Side-chain swaps in a minibinder against a GIY-YIG domain protein

The starting design is a 79-residue minibinder that lays its first helix against a GIY-YIG domain-containing protein from Bacillota. All structures and changes in binding described here are computed predictions, unconfirmed by measurement.

Target sequence, possibly one domain of the protein: MYYTYMLRCSDNSIYTGMTNNLEKRLNEHKTKSKNGAKYTKSHDVIKLETAWKSKEKSLACKLEYQIKNLTKQQKENLINGEKLSTYLKGKIDCRRYRKI

Starting binder: SKQREKDDKEDFEEFQIIFFANILQGKTSKKDERIFAKLKAASEAGDARKLLKLLMKYATDFENAELRRRAMRILKKYQ

Predicted starting complex, target first:
């Protein structure tokens, strides 16, 4: 199973990625935060905002690419419950994705 | 059936992700973490029968409301 996901960073930015092991990635961030790792960068992850699952790496890569090309406001709208098809109909087969 | 086994595996994988998302936000109690550790150990052992028994015993005991709701959703599929 593959996941395309959006993270909230401490600077209020949104990071988009894909992985086949979202649990491990979330654990890695938690461990860094708990261990008091001090980053001067604005990329500290504070929340998993949303994720979609798909069966193939190519599907997850396609969705990641398309989400990265959206505006921040469009990404915020997806986080707040807007459907992928609102922005991505005709660019991907939205039926191949399920929000977790 | 094969479909039920696939659905059960996917449901627990989603539960694990939601659990860690709640850890990241500091929304888990020590009790929630103890319950989850039991469930995860059974899942890693491939012991679906034990995982179901632990869900039957502990699903309503999660203090975090989202974790409780999702654990109960998984359990309802066995009825």
């Amino acid at each position: 199973m593959y996941y395309t996901y959006m993270l909230r960073c401490s600077d209020n930015s949104i990071y988009t990625g894909m992985t086949n092991n979202l649990e491990k990635r979330l654990n890695e961030h938690k461990t860094k935060s708990k261990n008091g790792a001090k980053y001067t960068k604005s990329h500290d992850v504070i929340k998993l905002e949303t994720a979609w699952k798909s069966k193939e790496k190519s599907l997850a890569c396609k969705l990641e690419y398309q989400i990265k090309n959206l505006t921040k406001q469009q990404k915020e709208n997806l986080i707040n419950g807007e459907k992928l098809s609102t922005y991505l109909k005709g660019k991907i087969d939205c039926r191949r994705y399920r929000k977790i | 059936s094969k479909q039920r086994e696939k659905d059960d595996k996917e449901d627990f994988e989603e539960f694990q992700i939601i659990f860690f998302a709640n850890i990241l936000q500091g929304k888990t109690s020590k009790k929630d973490e103890r319950i989850f550790a039991k469930l995860k150990a059974a899942s890693e052992a491939g012991d679906a029968r034990k995982l179901l028994k632990l869900l039957m015993k502990y699903a309503t005991d999660f203090e975090n409301a989202e974790l409780r709701r999702r654990a109960m959703r998984i359990l309802k599929k066995y009825q």

Along that helix, the binder's I17, A21 and L24 meet a largely nonpolar surface that includes target Y3, L22, I46, L48 and I100. Binder E14 forms a salt bridge with target K53, and binder K40, on the second helix, forms another with target E23. Each step makes one swap in the binder and is compared with the reference, the best design so far.

The first step swaps F to W at position 20, where the phenyl ring rests on E23, L26 and N27 of a target helix. The modelled interaction stays about the same, and the starting design remains the reference. Tryptophan keeps those contacts and reaches target K30, while binder Q25 gains a hydrogen bond to the backbone of target I46. Extra contacts do not necessarily make a better design.

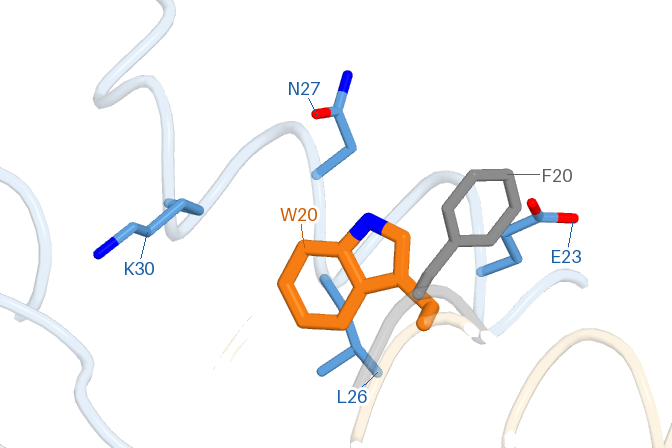
F to W at position 20 beside target E23, L26, N27 and K30, with the old side chain gray, the new one orange and target residues blue. Dashes in these pictures mark polar contacts in a single prediction; some don't hold up in repeat predictions, and the text doesn't count them.

Next comes K to Q at position 6, early in the first helix, where lysine has no lasting contact with the target. There is little change in the modelled interaction, so K6 stays. Glutamine finds no steady partner either, which suggests that this charge matters little.

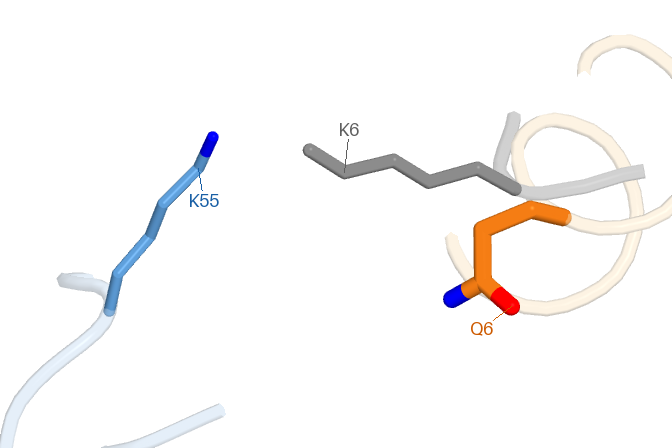
K to Q at position 6, shown with target K55.

Binder I17 nestles against target Y3, L22 and I100. With I to Y at position 17, the modelled interaction gets much weaker, and the swap is dropped. No reliable bound arrangement emerges, so the cause must be inferred: a long ring with a polar tip may not fit where isoleucine does.

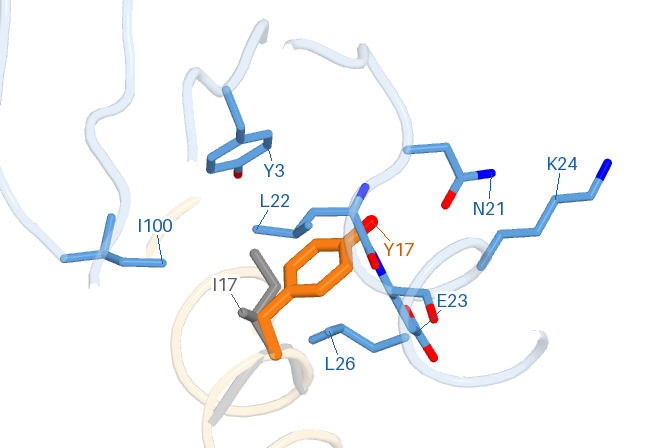
I to Y at position 17, laid onto the reference pose near target Y3, L22, E23 and I100.

Swapping F to D at position 20 replaces the ring lying on target E23, L26 and N27 with a short acid. The result is a far weaker modelled interaction, and the reference stands. The binder cannot be placed with confidence, perhaps because aspartate brings a negative charge close to target E23.

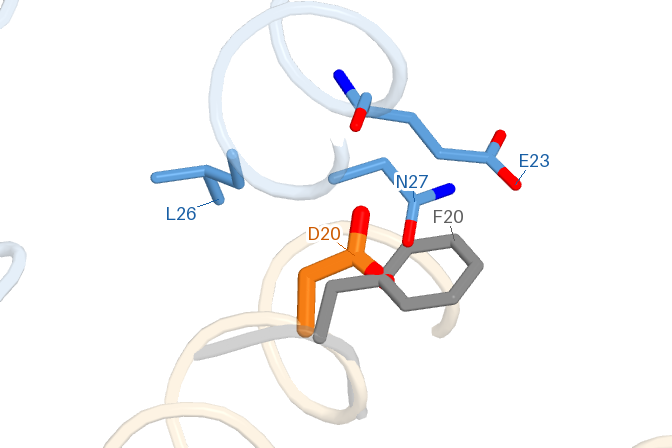
F to D at position 20, with target E23, L26 and N27.

The following step, E to W at position 14, changes the residue that pairs with target K53 and leans on target I100. The modelled interaction weakens sharply, so glutamate is retained. The variant's placement is uncertain, but tryptophan cannot form the salt bridge, and its bulk may also be hard to accommodate.

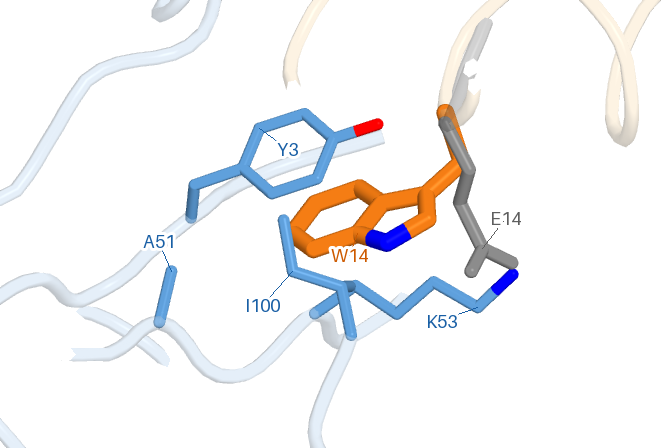
E to W at position 14, overlaid on the reference pose with target Y3, A51, K53 and I100.

Binder L24 lies between K30 on a target helix and I46 and K47 on a target strand. Changing L to N at position 24 makes the modelled interaction much weaker, and leucine stays. There is no dependable pose to inspect, though a shorter, polar amide is probably a poor filler for this space.

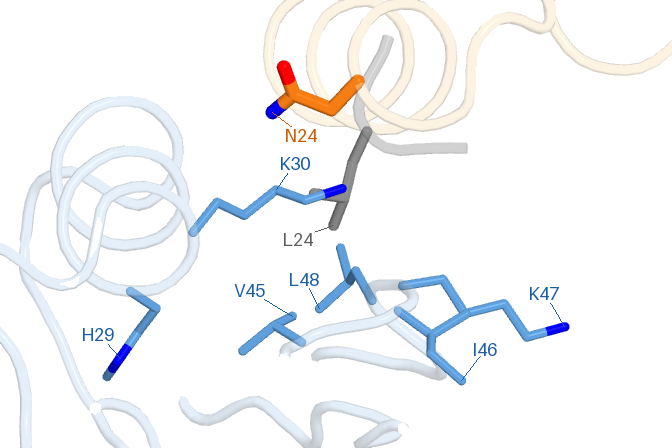
L to N at position 24, among target H29, K30, I46 and K47.

I to G at position 17 removes the side chain that touches target Y3, L22 and I100. The modelled interaction loses a great deal of strength, and the swap is set aside. No convincing complex is predicted. Glycine likely leaves a nonpolar gap, and its flexibility may also loosen the helix.

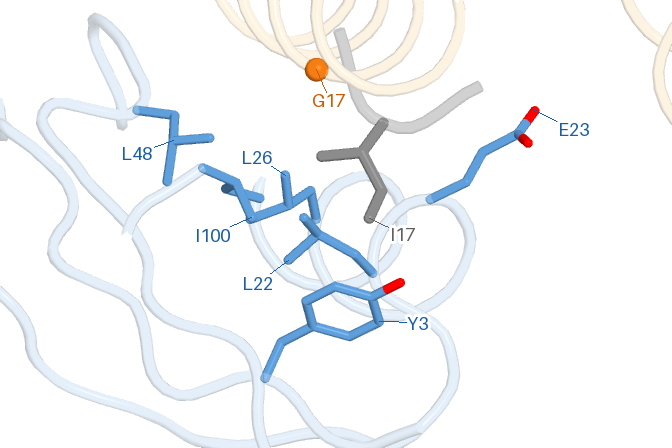
I to G at position 17, with target Y3, L22, L48 and I100.

F to A at position 20 trims the ring on target E23, L26 and N27 to a methyl group. The modelled interaction gets much stronger, and this variant becomes the reference. Alanine still touches target E23 and L26 but no longer reaches N27. A plausible reading is that a small, uncharged residue lets the two helices settle together, without the bulk of phenylalanine or tryptophan or the charge of aspartate.

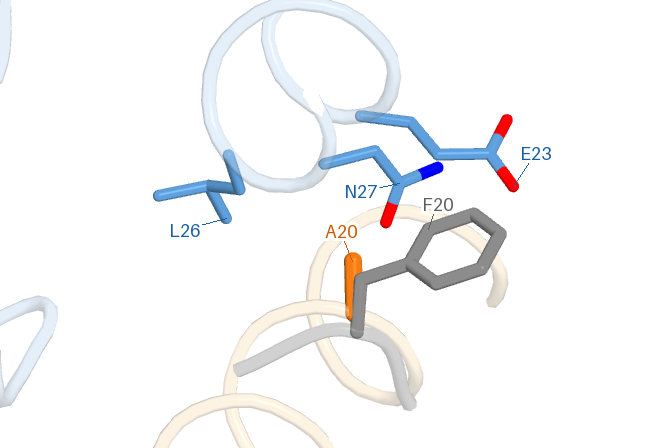
F to A at position 20, facing target E23, L26 and N27.

One helical turn along, binder I23 rests against target K30. With I to A at position 23, the modelled interaction gets stronger, so the reference now carries A20 and A23. Alanine also touches K30 in this variant, and the contacts alone do not explain the gain. Its greater tendency to form helices may contribute.

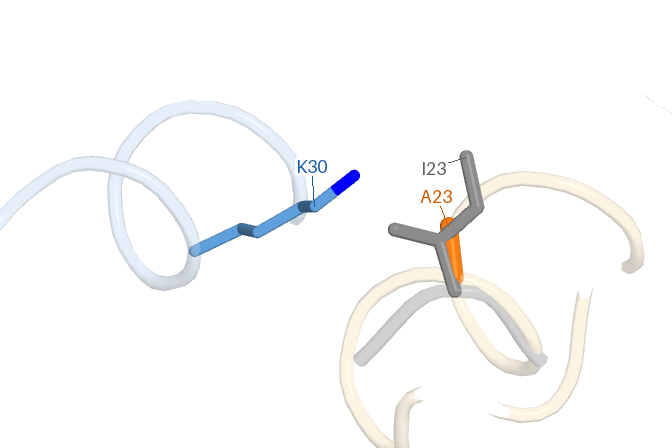
I to A at position 23, next to target K30.

Q to K at position 16 alters a residue that lies against target E23 and hydrogen bonds to it. The modelled interaction holds roughly level, and Q16 is kept. Lysine makes a salt bridge with E23, but binder E13 loses the hydrogen bond and packing it has with target Y3 in the current reference. The gain and loss may cancel.

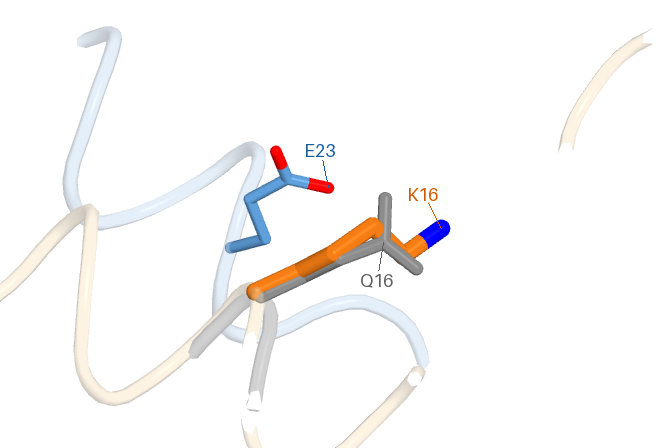
Q to K at position 16, beside target E23.

In the reference, binder L24 now touches target H29 as well as K30, I46 and K47. Swapping L to A at position 24 leaves the modelled interaction far weaker, and the change is discarded. Alanine only grazes K30, and binder A20 loses contact with target L26. Leucine's reach seems necessary to span the target's helix and strand.

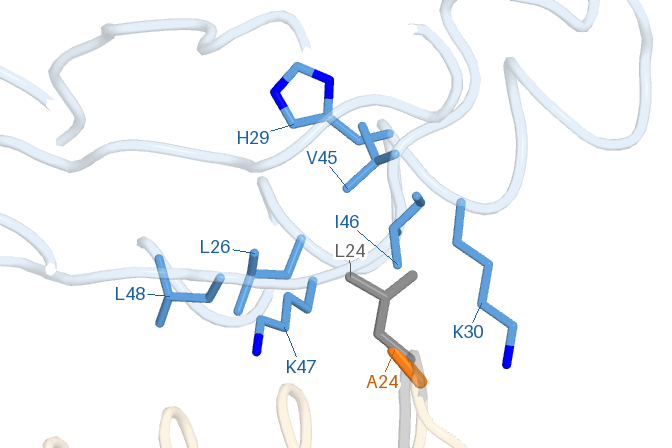
L to A at position 24, with target L26, H29, K30, I46 and K47.

D to L at position 8 changes a first-helix residue that has no regular partner on the target. The modelled interaction strengthens, and L8 joins A20 and A23 in the reference. Leucine makes no steady target contact either, while binder E10 loses touch with target M1 and binder E13 with target Y3. These contacts do not account for the improvement. Leucine may stabilize the binder's own helix, a structure that aspartate tends to disfavor.

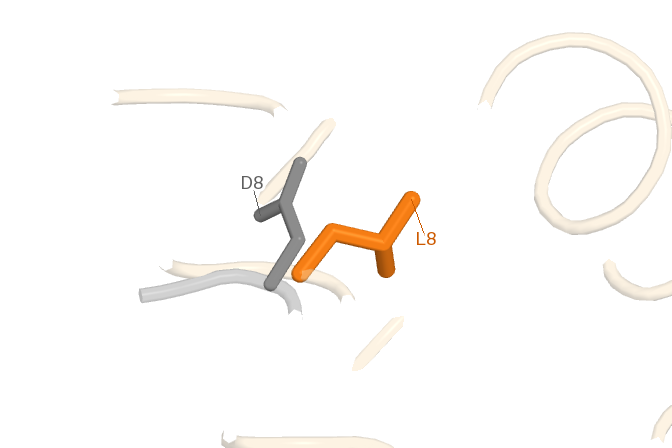
D to L at position 8, with no target residue near enough to draw.

A to H at position 20 puts a polar ring where the methyl group meets target E23 and L26. A much weaker modelled interaction follows, so alanine remains. Histidine touches E23 and hydrogen bonds to it, but loses L26. The new bond apparently cannot make up for returning bulk to this close approach.

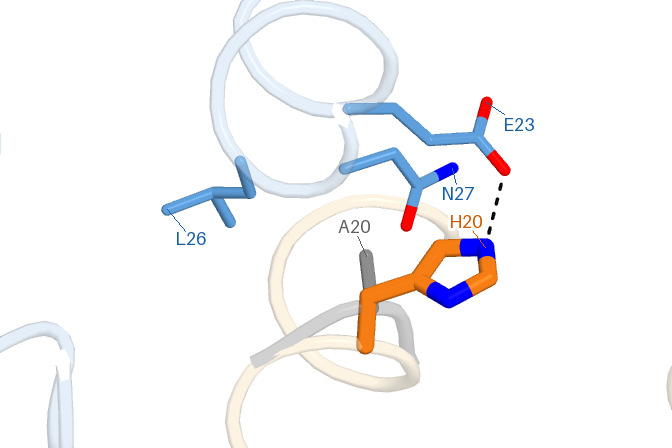
A to H at position 20, alongside target E23, L26 and N27.

Binder Q25 lies against target K47. After swapping Q to K at position 25, the modelled interaction is essentially unchanged, and the reference keeps glutamine. Lysine makes the same contact, possibly because two flexible lysines can touch while holding their charges apart.

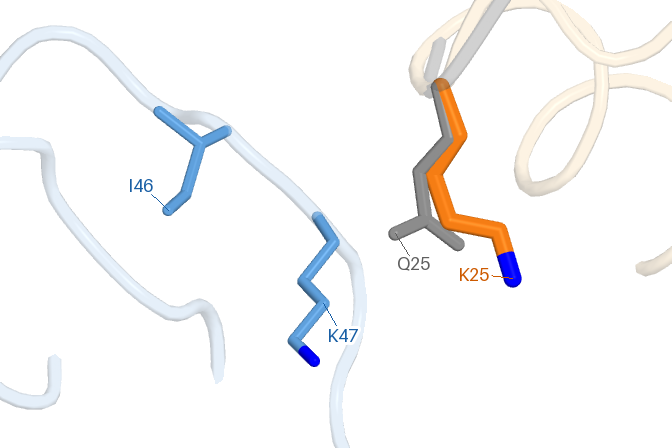
Q to K at position 25, near target I46 and K47.

I to R at position 17 replaces a side chain now surrounded by target Y3, L22, E23 and I100. The modelled interaction becomes far weaker, and isoleucine stays. The variant has no trustworthy pose. Even with acidic E23 nearby, a long, charged side chain probably suits this mostly nonpolar site poorly.

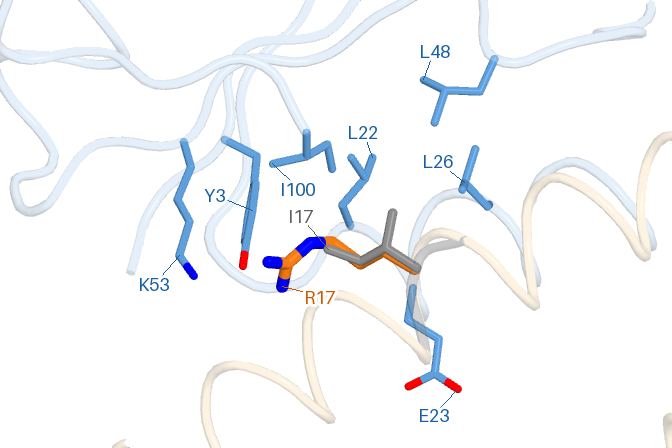
I to R at position 17, placed on the reference pose among target Y3, L22, E23 and I100.

L to F at position 24 enlarges the residue that contacts target H29, K30, I46 and K47. This greatly weakens the modelled interaction and is not carried forward. Phenylalanine gains target V45 but loses H29, while binder Q16 stops packing against target E23 and binder A20 parts from target L26. The ring may nudge the helix out of position, suggesting that shape matters here as well as nonpolar character.

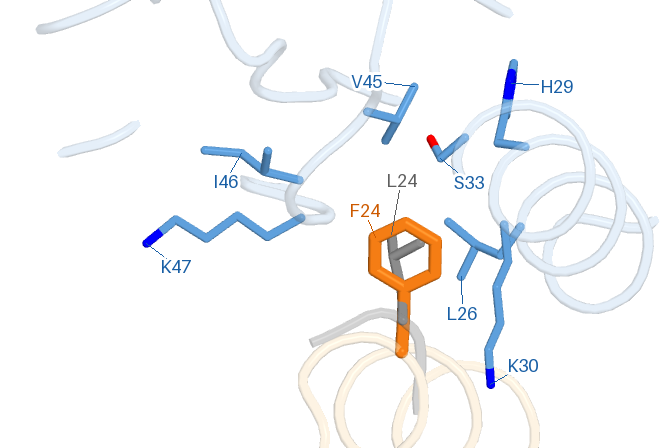
L to F at position 24, with target H29, K30, V45, I46 and K47.

The best design overall combines F to A at position 20, I to A at position 23 and D to L at position 8. Its modelled interaction is much stronger than that of the start, and its interface is predicted with confidence.

Final binder: SKQREKDLKEDFEEFQIIFAANALQGKTSKKDERIFAKLKAASEAGDARKLLKLLMKYATDFENAELRRRAMRILKKYQ

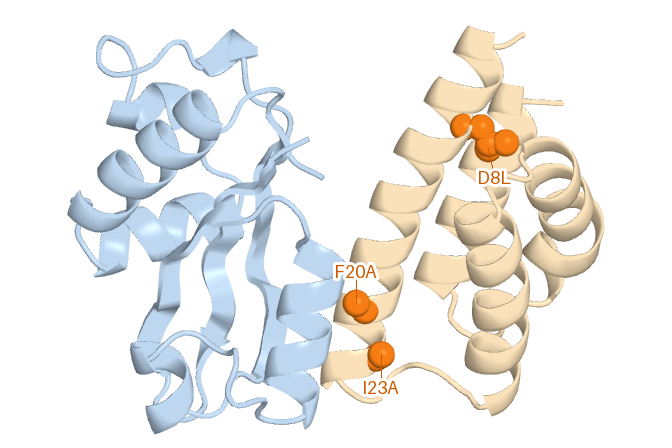
The whole final complex, with the target pale blue, the binder pale orange and side chains that differ from the start as orange spheres.

Against this target, the predictions favor a helix anchored by medium-sized, branched nonpolar side chains. Binder I17 sits against target Y3, L22, E23 and I100, and binder L24 against target H29, K30, I46 and K47, with binder A21 on target L48 between them. Around this core, binder E14 forms salt bridges with target K53 and R98, while binder Q16 and K40 engage target E23. Binder positions 6, 16 and 25 accept either glutamine or lysine.

The predictions also favor a small, uncharged residue at binder position 20, facing target E23 and L26. Alanine at 23 and leucine at 8 help too, perhaps through the helix itself, since neither has a steady target contact in the final complex. They argue against rings or an acid at position 20, against trading the glutamate at 14 for a bulky aromatic, and against making the anchors at 17 and 24 smaller, aromatic or polar.